Q: The target is an LpdD-like chaperone-like domain-containing protein from Brevibacillus: MKKRPFNIEVRRQMMGDDIVYLIGGGVVHIGAVATAYWQDEQVKVELITLPGHKEDQLALECASLACEHQKCTVTAIVGIHIDQASKEEIMLAVKTAREAMHEELFGETK

The starting binder is a nanobody, numbered sequentially rather than by an antibody scheme: QVQLQESGGGLVQAGGSLRLSCAASGSISNFPLMGWYRQAPGKQREFVAISVGRSEIYAGSVKGRFTISRDNAKNTVYLQMNSLEPEDTAVYYCNVVDSVDSYWGQGTQVTVSA

In silico complex, binder last:
């Protein structure tokens, strides 16, 4: 397992031919959920952001990029919470999560 | 490094239209994801629209009224906003995402008066 700031982790789970991504860090929870699907040669997405949570950007990015690449239904579930995080810590956590997503979506560790 | 320049904001009466533009410059081009977010006074930033590949994705509150488009040759994303309502008043932020980084503009104010 790779050691990442704030214990950021991306897990990929297959559901038949479709994919679920679980993106967690710090005190893991569910902050946002995005489901993207391939229809008529386009990505369609539904996004749920829970009140008081800001993980919507990562969920949207993960589901939409994965769906564009894989042409299947993708659900991304994101929950990253760092107690009393500074702006710098939040930015680092988001960047770390995005890097981990990229590695998981495209299959190579860099 | 990527820099984003937003333009097109302003004051408009309800029912009016505005077109926002955001040009990305720097050493990186052909972003897989470009889009718009907005933040109204006293509220959290919210998703408005994104362009990914050939797809356009909209928040429910703006679907049918706003249209996102992009010009990949110019690394520019547009937001056409029609049938504007006072509830659309916010600072609108351009966002582009490459493989590991997300870049944000400084924002452009849109104010819709009754």
């Amino acid at each position: 397992m790779k050691k990442r700031p704030f214990n950021i982790e991306v897990r990929r789970q297959m559901m038949g031919d479709d994919i679920v991504y679980l993106i967690g860090g710090g005190v893991v929870h569910i902050g946002a959920v995005a489901t993207a699907y391939w229809q008529d040669e386009q990505v369609k997405v539904e996004l749920i952001t829970l009140p008081g949570h800001k993980e919507d950007q990562l969920a949207l990015e993960c589901a939409s990029l994965a769906c564009e690449h894989q042409k299947c239904t993708v659900t991304a579930i994101v929950g990253i919470h760092i107690d009393q995080a500074s702006k710098e810590e939040i930015m680092l956590a988001v960047k770390t999560a995005r890097e981990a997503m990229h590695e998981e979506l495209f299959g190579e560790t860099k | 490094q990527v820099q984003l320049q937003e333009s097109g904001g302003g004051l408009v009466q309800a029912g009016g239209s505005l077109r926002l533009s955001c040009a990305a410059s720097g050493s990186i081009s052909n972003f897989p994801l470009m889009g718009w977010y907005r933040q109204a006074p006293g509220k959290q930033r919210e998703f408005v629209a994104i362009s990914v590949g050939r797809s356009e994705i909209y928040a429910g509150s703006v679907k049918g009224r706003f249209t996102i488009s992009r010009d990949n040759a110019k690394n520019t994303v547009y937001l056409q906003m029609n049938s504007l309502e006072p509830e659309d008043t916010a600072v609108y932020y351009c966002n582009v995402v490459d493989s590991v980084d997300s870049y944000w503009g400084q924002g452009t104010q849109v104010t819709v008066s009754a």

Where does it sit?

A: Across target helices and neighbouring strands. In CDR2, binder S55 and I57 lie against the strand carrying target V43. Framework F47 and CDR2's I50 cover target L60, while binder Y37, N95, S102 and W104 surround target Q57. CDR3 also reaches the helix bearing target K95, E99 and H102. These structures and all the binding effects, however plausible, are computed rather than measured.

Q: So if I introduce S55→L, does binding go down?

A: Yes, predicted binding drops sharply. Binder S55 rests against target Q42 and V43 and hydrogen-bonds to the V43 backbone. With leucine, no reliable binding arrangement emerges. Losing the hydroxyl and adding bulk beside the strand are both plausible causes. The starting design remains the incumbent, the best so far, on which each trial builds.

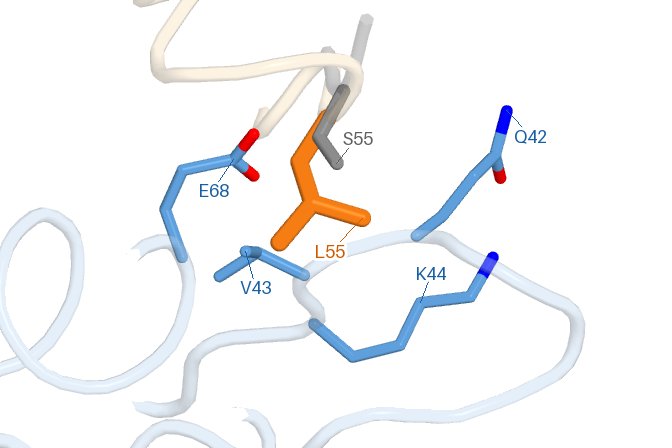
S55→L is overlaid on the earlier pose near target Q42, V43 and E68, with the old side chain gray, the new one orange and target residues blue. Each close-up shows one of several predicted models, with close polar atoms joined by dashes; the description keeps to bonds found in a majority of the models.

Q: Does S55→Y + S102→Y make the nanobody bind better?

A: No, it is predicted to bind far worse. Binder S55 and S102 hydrogen-bond to the target's V43 backbone and Q57 respectively, and the double variant cannot be placed with confidence. The rings may be too large, but this trial cannot divide the blame.

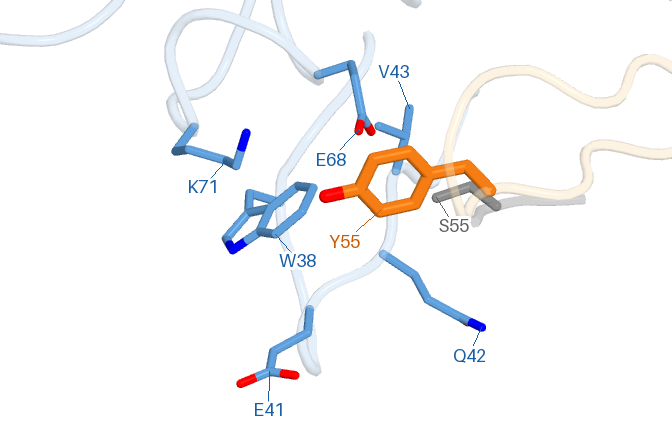
S55→Y is overlaid on the earlier pose near target W38, Q42, V43 and E68.

Q: How does S99→R + V100→A alter recognition of the target?

A: Predicted recognition improves. Binder S99 leans on target H102, whereas R99 hydrogen-bonds to it through its own backbone. Binder A100 keeps valine's contact with target E99. Elsewhere, binder Q44 gains a hydrogen bond to target H53, and binder S102 loses its bond to target Q57. Arginine may suit this acidic stretch of helix, though neither change is isolated. Both enter the incumbent.

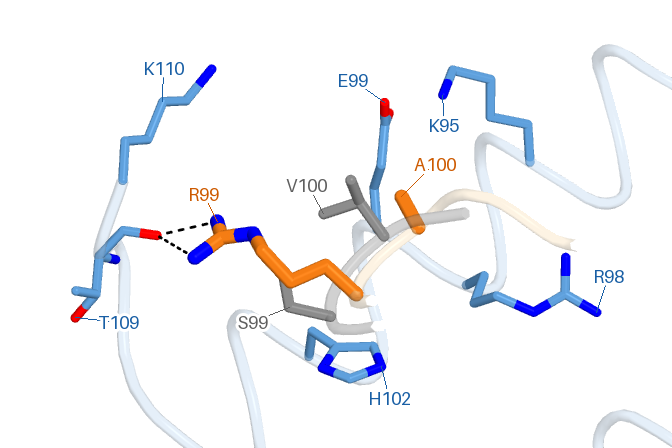
S99→R + V100→A is shown with target K95, R98, E99, H102 and T109.

Q: If I introduce E56→L, does binding go down?

A: No, modelled binding goes up, and the change is kept. Either side chain only grazes target Q42, and binder Q44 loses its hydrogen bond to target H53, so the contacts do not explain the gain. Removing a negative charge may help against a site rich in glutamates.

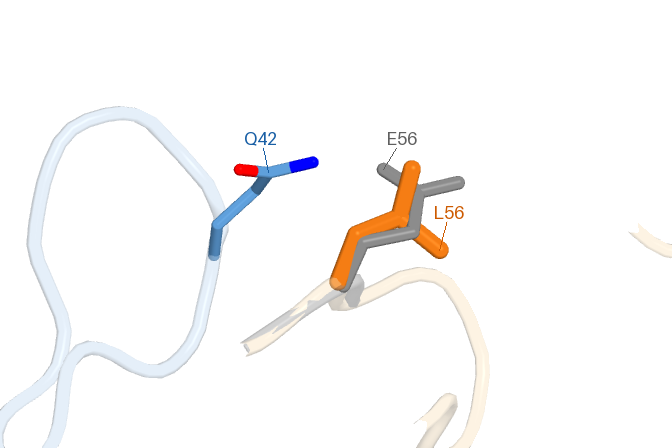
E56→L is shown beside target Q42.

Q: Does N95→T + A100→L give better binding?

A: No, predicted binding is weaker, so the incumbent stands. Binder T95 preserves the hydrogen bond to target Q57. Binder L100 keeps alanine's contacts with target R98 and E99, adds target K95, and bonds to R98 through its backbone. Other contacts shift: some form, but binder L33, Y37 and V52 part from target L65, Q57 and E68 respectively. Local gains may come at the expense of the wider fit, with either change responsible.

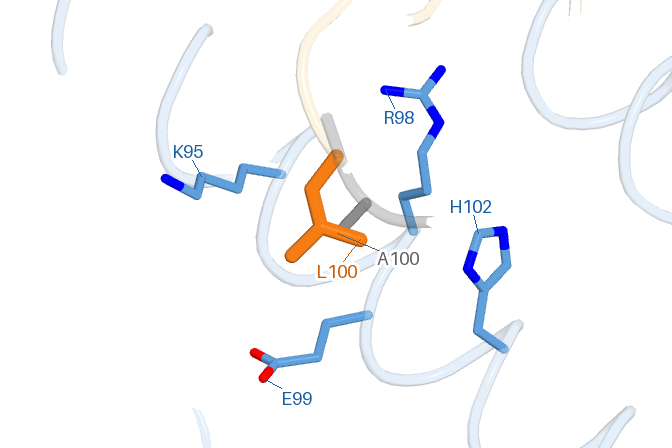
A100→L is shown with target K95, R98, E99 and H102.

Q: How does R54→K alter recognition?

A: Predicted recognition is essentially unchanged. Arginine and lysine both just brush target Q42 and E68, and the positive charge is conserved, so there is probably little to disturb. The incumbent keeps R54.

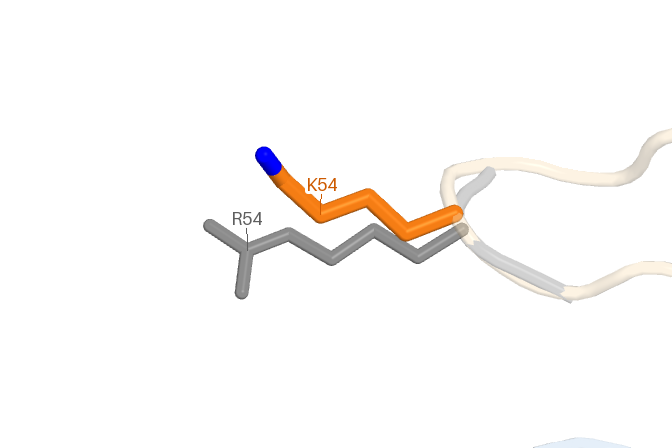
R54→K is shown with no target residue near enough to draw.

Q: So with S55→R + I57→R, does binding go down?

A: Yes, it falls steeply in the prediction. In the incumbent, S55 hydrogen-bonds to target E68 as well as the V43 backbone, and I57 covers target V43 and V45. The variant has no dependable pose. Long, charged side chains seem ill suited to a snug polar position and a pair of valines, although the cost of I57→R alone is unknown.

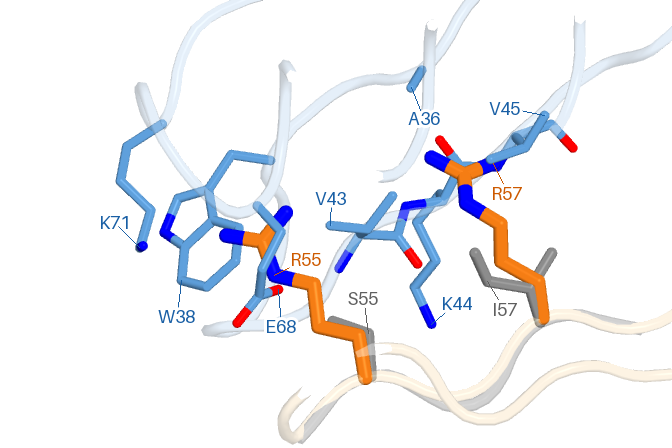
S55→R + I57→R is overlaid on the earlier pose near target W38, V43, V45 and E68.

Q: Does L33→I + D98→G make it bind better?

A: Yes, predicted binding goes up, and both changes join the incumbent. Binder I33 retains leucine's contact with target E61 but gives up target L65. Binder D98 has no stable partner, and G98 only skims target R98. Next door, however, binder R99 gains a salt bridge to target E99, and binder A100 trades packing against target R98 for a backbone hydrogen bond to it. Glycine may let CDR3 settle against the helix, but the credit belongs to the pair.

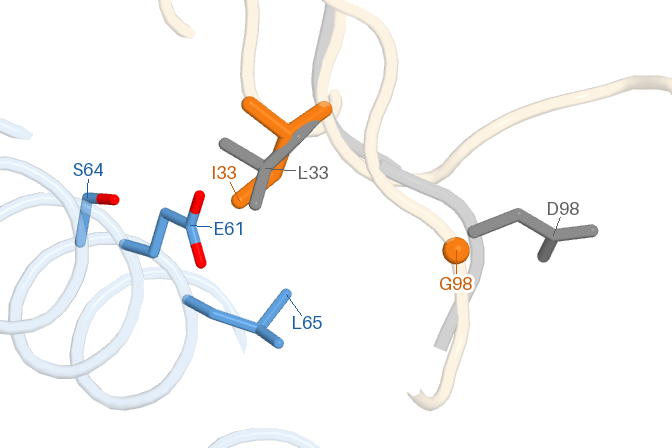
L33→I + D98→G is shown with target E61, S64 and L65.

Q: What does S102→A do to recognition?

A: Modelled recognition stays about the same. By now binder S102 makes only glancing contact with target Q57 and R98, and alanine still grazes R98. The hydroxyl appears dispensable, but the incumbent retains serine.

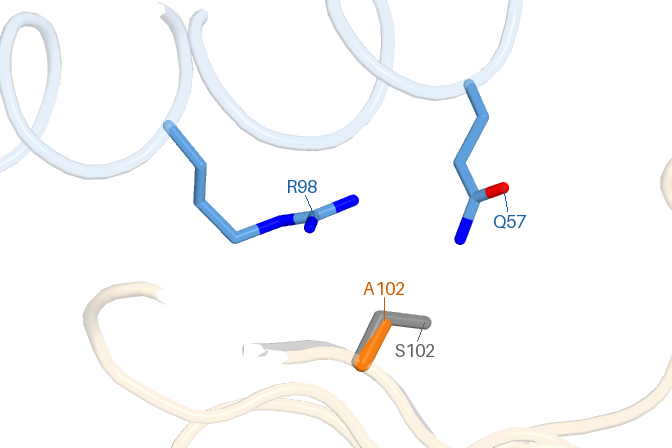
S102→A is shown with target Q57 and R98.

Q: If I introduce R54→T, does binding drop?

A: No, it is predicted to hold steady. In the current incumbent, the backbone of R54 hydrogen-bonds to target Q42, while that of T54 bonds to target E68 instead. Together with the lysine result, this suggests that the side chain matters little. R54 stays.

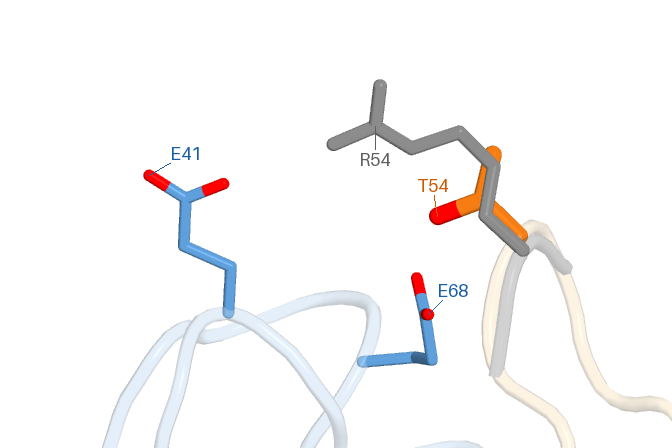
R54→T is shown with target E41 and E68.

Q: Does I50→L improve binding?

A: No, computed binding stays about level. Both isomers sit against target L60, so either shape apparently supplies the hydrophobic cover that this leucine needs. The incumbent keeps I50.

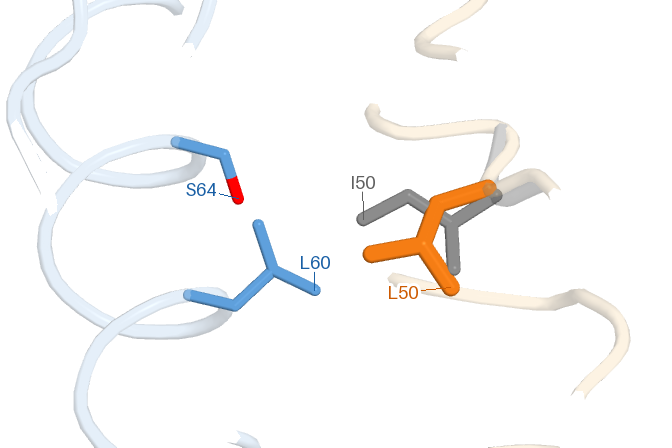
I50→L is shown with target L60 and S64.

Q: How does D101→G alter recognition?

A: Predicted recognition worsens greatly. Binder D101 forms a salt bridge with target K95, whereas glycine merely brushes target R98. Binder R99 also loses its bridge to target E99 and its packing against target H102, and binder A100 loses its backbone bond to target R98. A restored hydrogen bond from binder S102 to target Q57 does not compensate. The aspartate probably anchors the whole loop, and it stays.

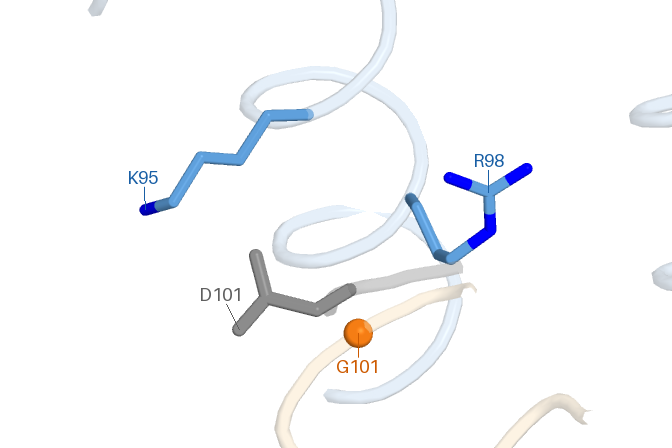
D101→G is shown with target K95 and R98.

Q: So if I introduce A100→E, does binding go down?

A: Yes, predicted binding drops. Binder A100 lies against target K95 and E99, which carry opposite charges. Glutamate makes a salt bridge with the lysine but also sits close to the target's glutamate, and the bridge from binder R99 to target E99 disappears. Repulsion plausibly outweighs the new attraction, so alanine remains.

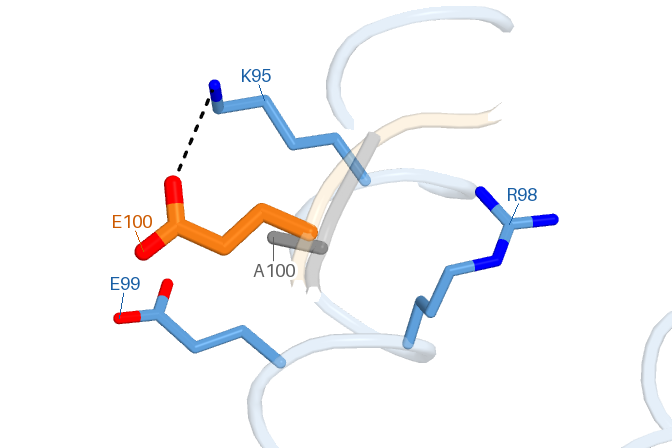
A100→E is shown with target K95, R98 and E99.

Q: Does I57→L + D101→R make it bind better?

A: No, it is expected to bind far worse. Binder L57 still covers target V43 and V45. Binder R101, however, loses the salt bridge to target K95 and hardly reaches target R98, while binder R99 loses its salt bridge and A100 its backbone bond. The resemblance to D101→G points to the missing aspartate, though leucine may contribute. Neither change is kept.

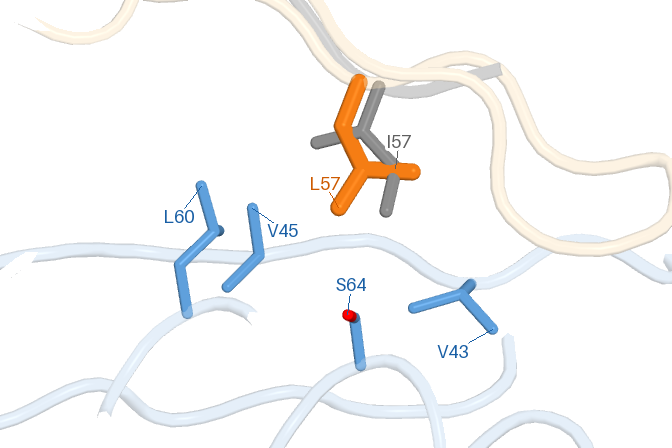
I57→L is shown with target V43, V45, L60 and S64.

Q: How does P32→Y + S102→A affect recognition?

A: It is much the same in the prediction. Binder P32 scarcely meets target L65, whereas tyrosine lies against target L65 and H102 and hydrogen-bonds to the histidine. Binder A102 again just grazes target R98. Meanwhile binder R99 loses its bridge to target E99, so gains and losses may cancel. The incumbent stands.

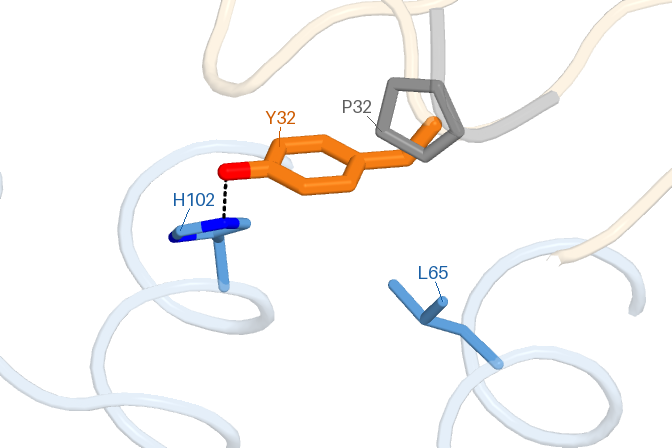
P32→Y is shown with target L65 and H102.

Q: If I introduce S102→F, does binding go down?

A: Yes, modelled binding drops sharply. Where serine only skims the surface, phenylalanine presses against target V94 and R98. Binder R99 loses its bridge to target E99, and binder A100 its backbone bond to target R98. Since alanine is tolerated, the ring's bulk probably displaces the loop. Serine stays.

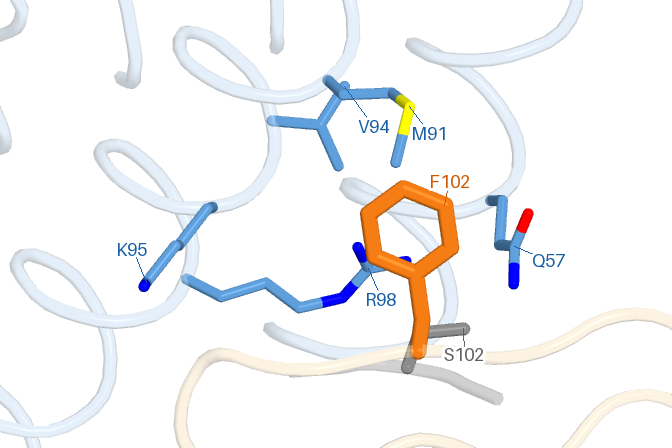
S102→F is shown with target Q57, V94, K95 and R98.

Q: Does I50→V + R99→I improve binding?

A: No, predicted binding is far weaker, and neither change is kept. Binder V50 still touches target L60. Binder I99 keeps contact with target H102 but cannot make arginine's salt bridge to target E99 or its hydrogen bond to target T109. Those losses are the likelier cause, although the smaller valine is not tested alone.

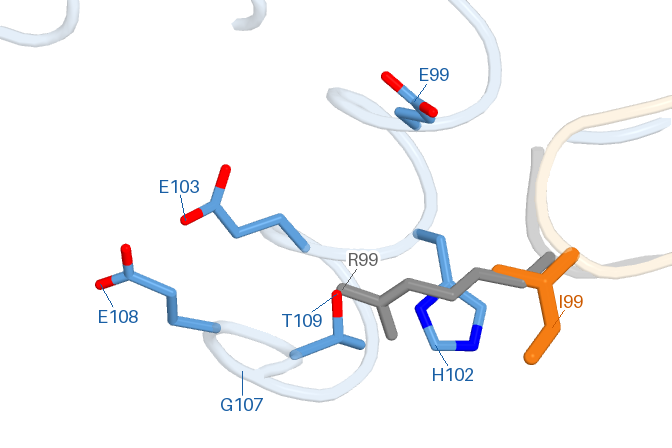
R99→I is shown with target E99, H102, E103 and T109.

Q: Which design is best overall?

A: The incumbent carrying L33→I + E56→L + D98→G + S99→R + V100→A, which is predicted to bind far better than the start and has a confidently modelled interface. Its sequence is: QVQLQESGGGLVQAGGSLRLSCAASGSISNFPIMGWYRQAPGKQREFVAISVGRSLIYAGSVKGRFTISRDNAKNTVYLQMNSLEPEDTAVYYCNVVGRADSYWGQGTQVTVSA

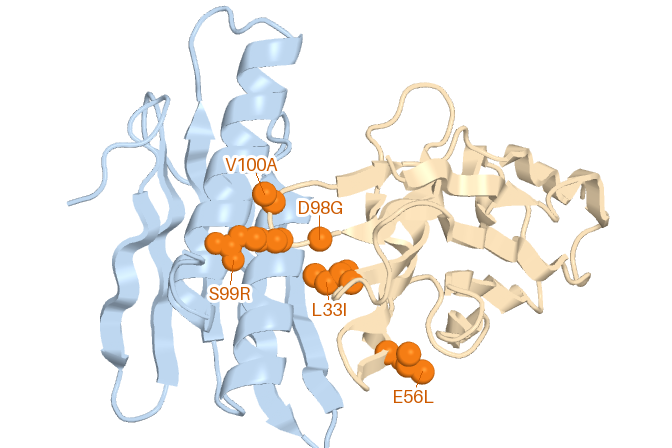
The whole final complex is shown with the target pale blue, the binder pale orange and the side chains that differ from the start as orange spheres.

Q: What does this target want from a binder?

A: The predictions favor a CDR3 that matches the charges along the target helix: binder D101 opposite target K95, and binder R99 opposite target E99. The evidence for D101 is the more direct, since replacing it alone is very costly. Around these, they favor small binder residues, with alanine at 100, serine or alanine at 102, and perhaps glycine at 98.

In CDR2, they favor a small hydrogen-bonding serine at 55 against the target strand, and leucine over glutamate at 56. Hydrophobic binder residues supply the packing, with I57 on target V43 and V45, and F47 and I50 on target L60. Binder Y37, N95 and W104 hold target Q57, though none is tested alone. There is latitude at binder position 54, and leucine serves at 50.

They disfavor bulk at binder positions 55 and 102, a negative charge at 100, and loss of the aspartate at 101 or, probably, the arginine at 99. A larger side chain that adds contacts is not expected to help if it unsettles those its neighbours already make.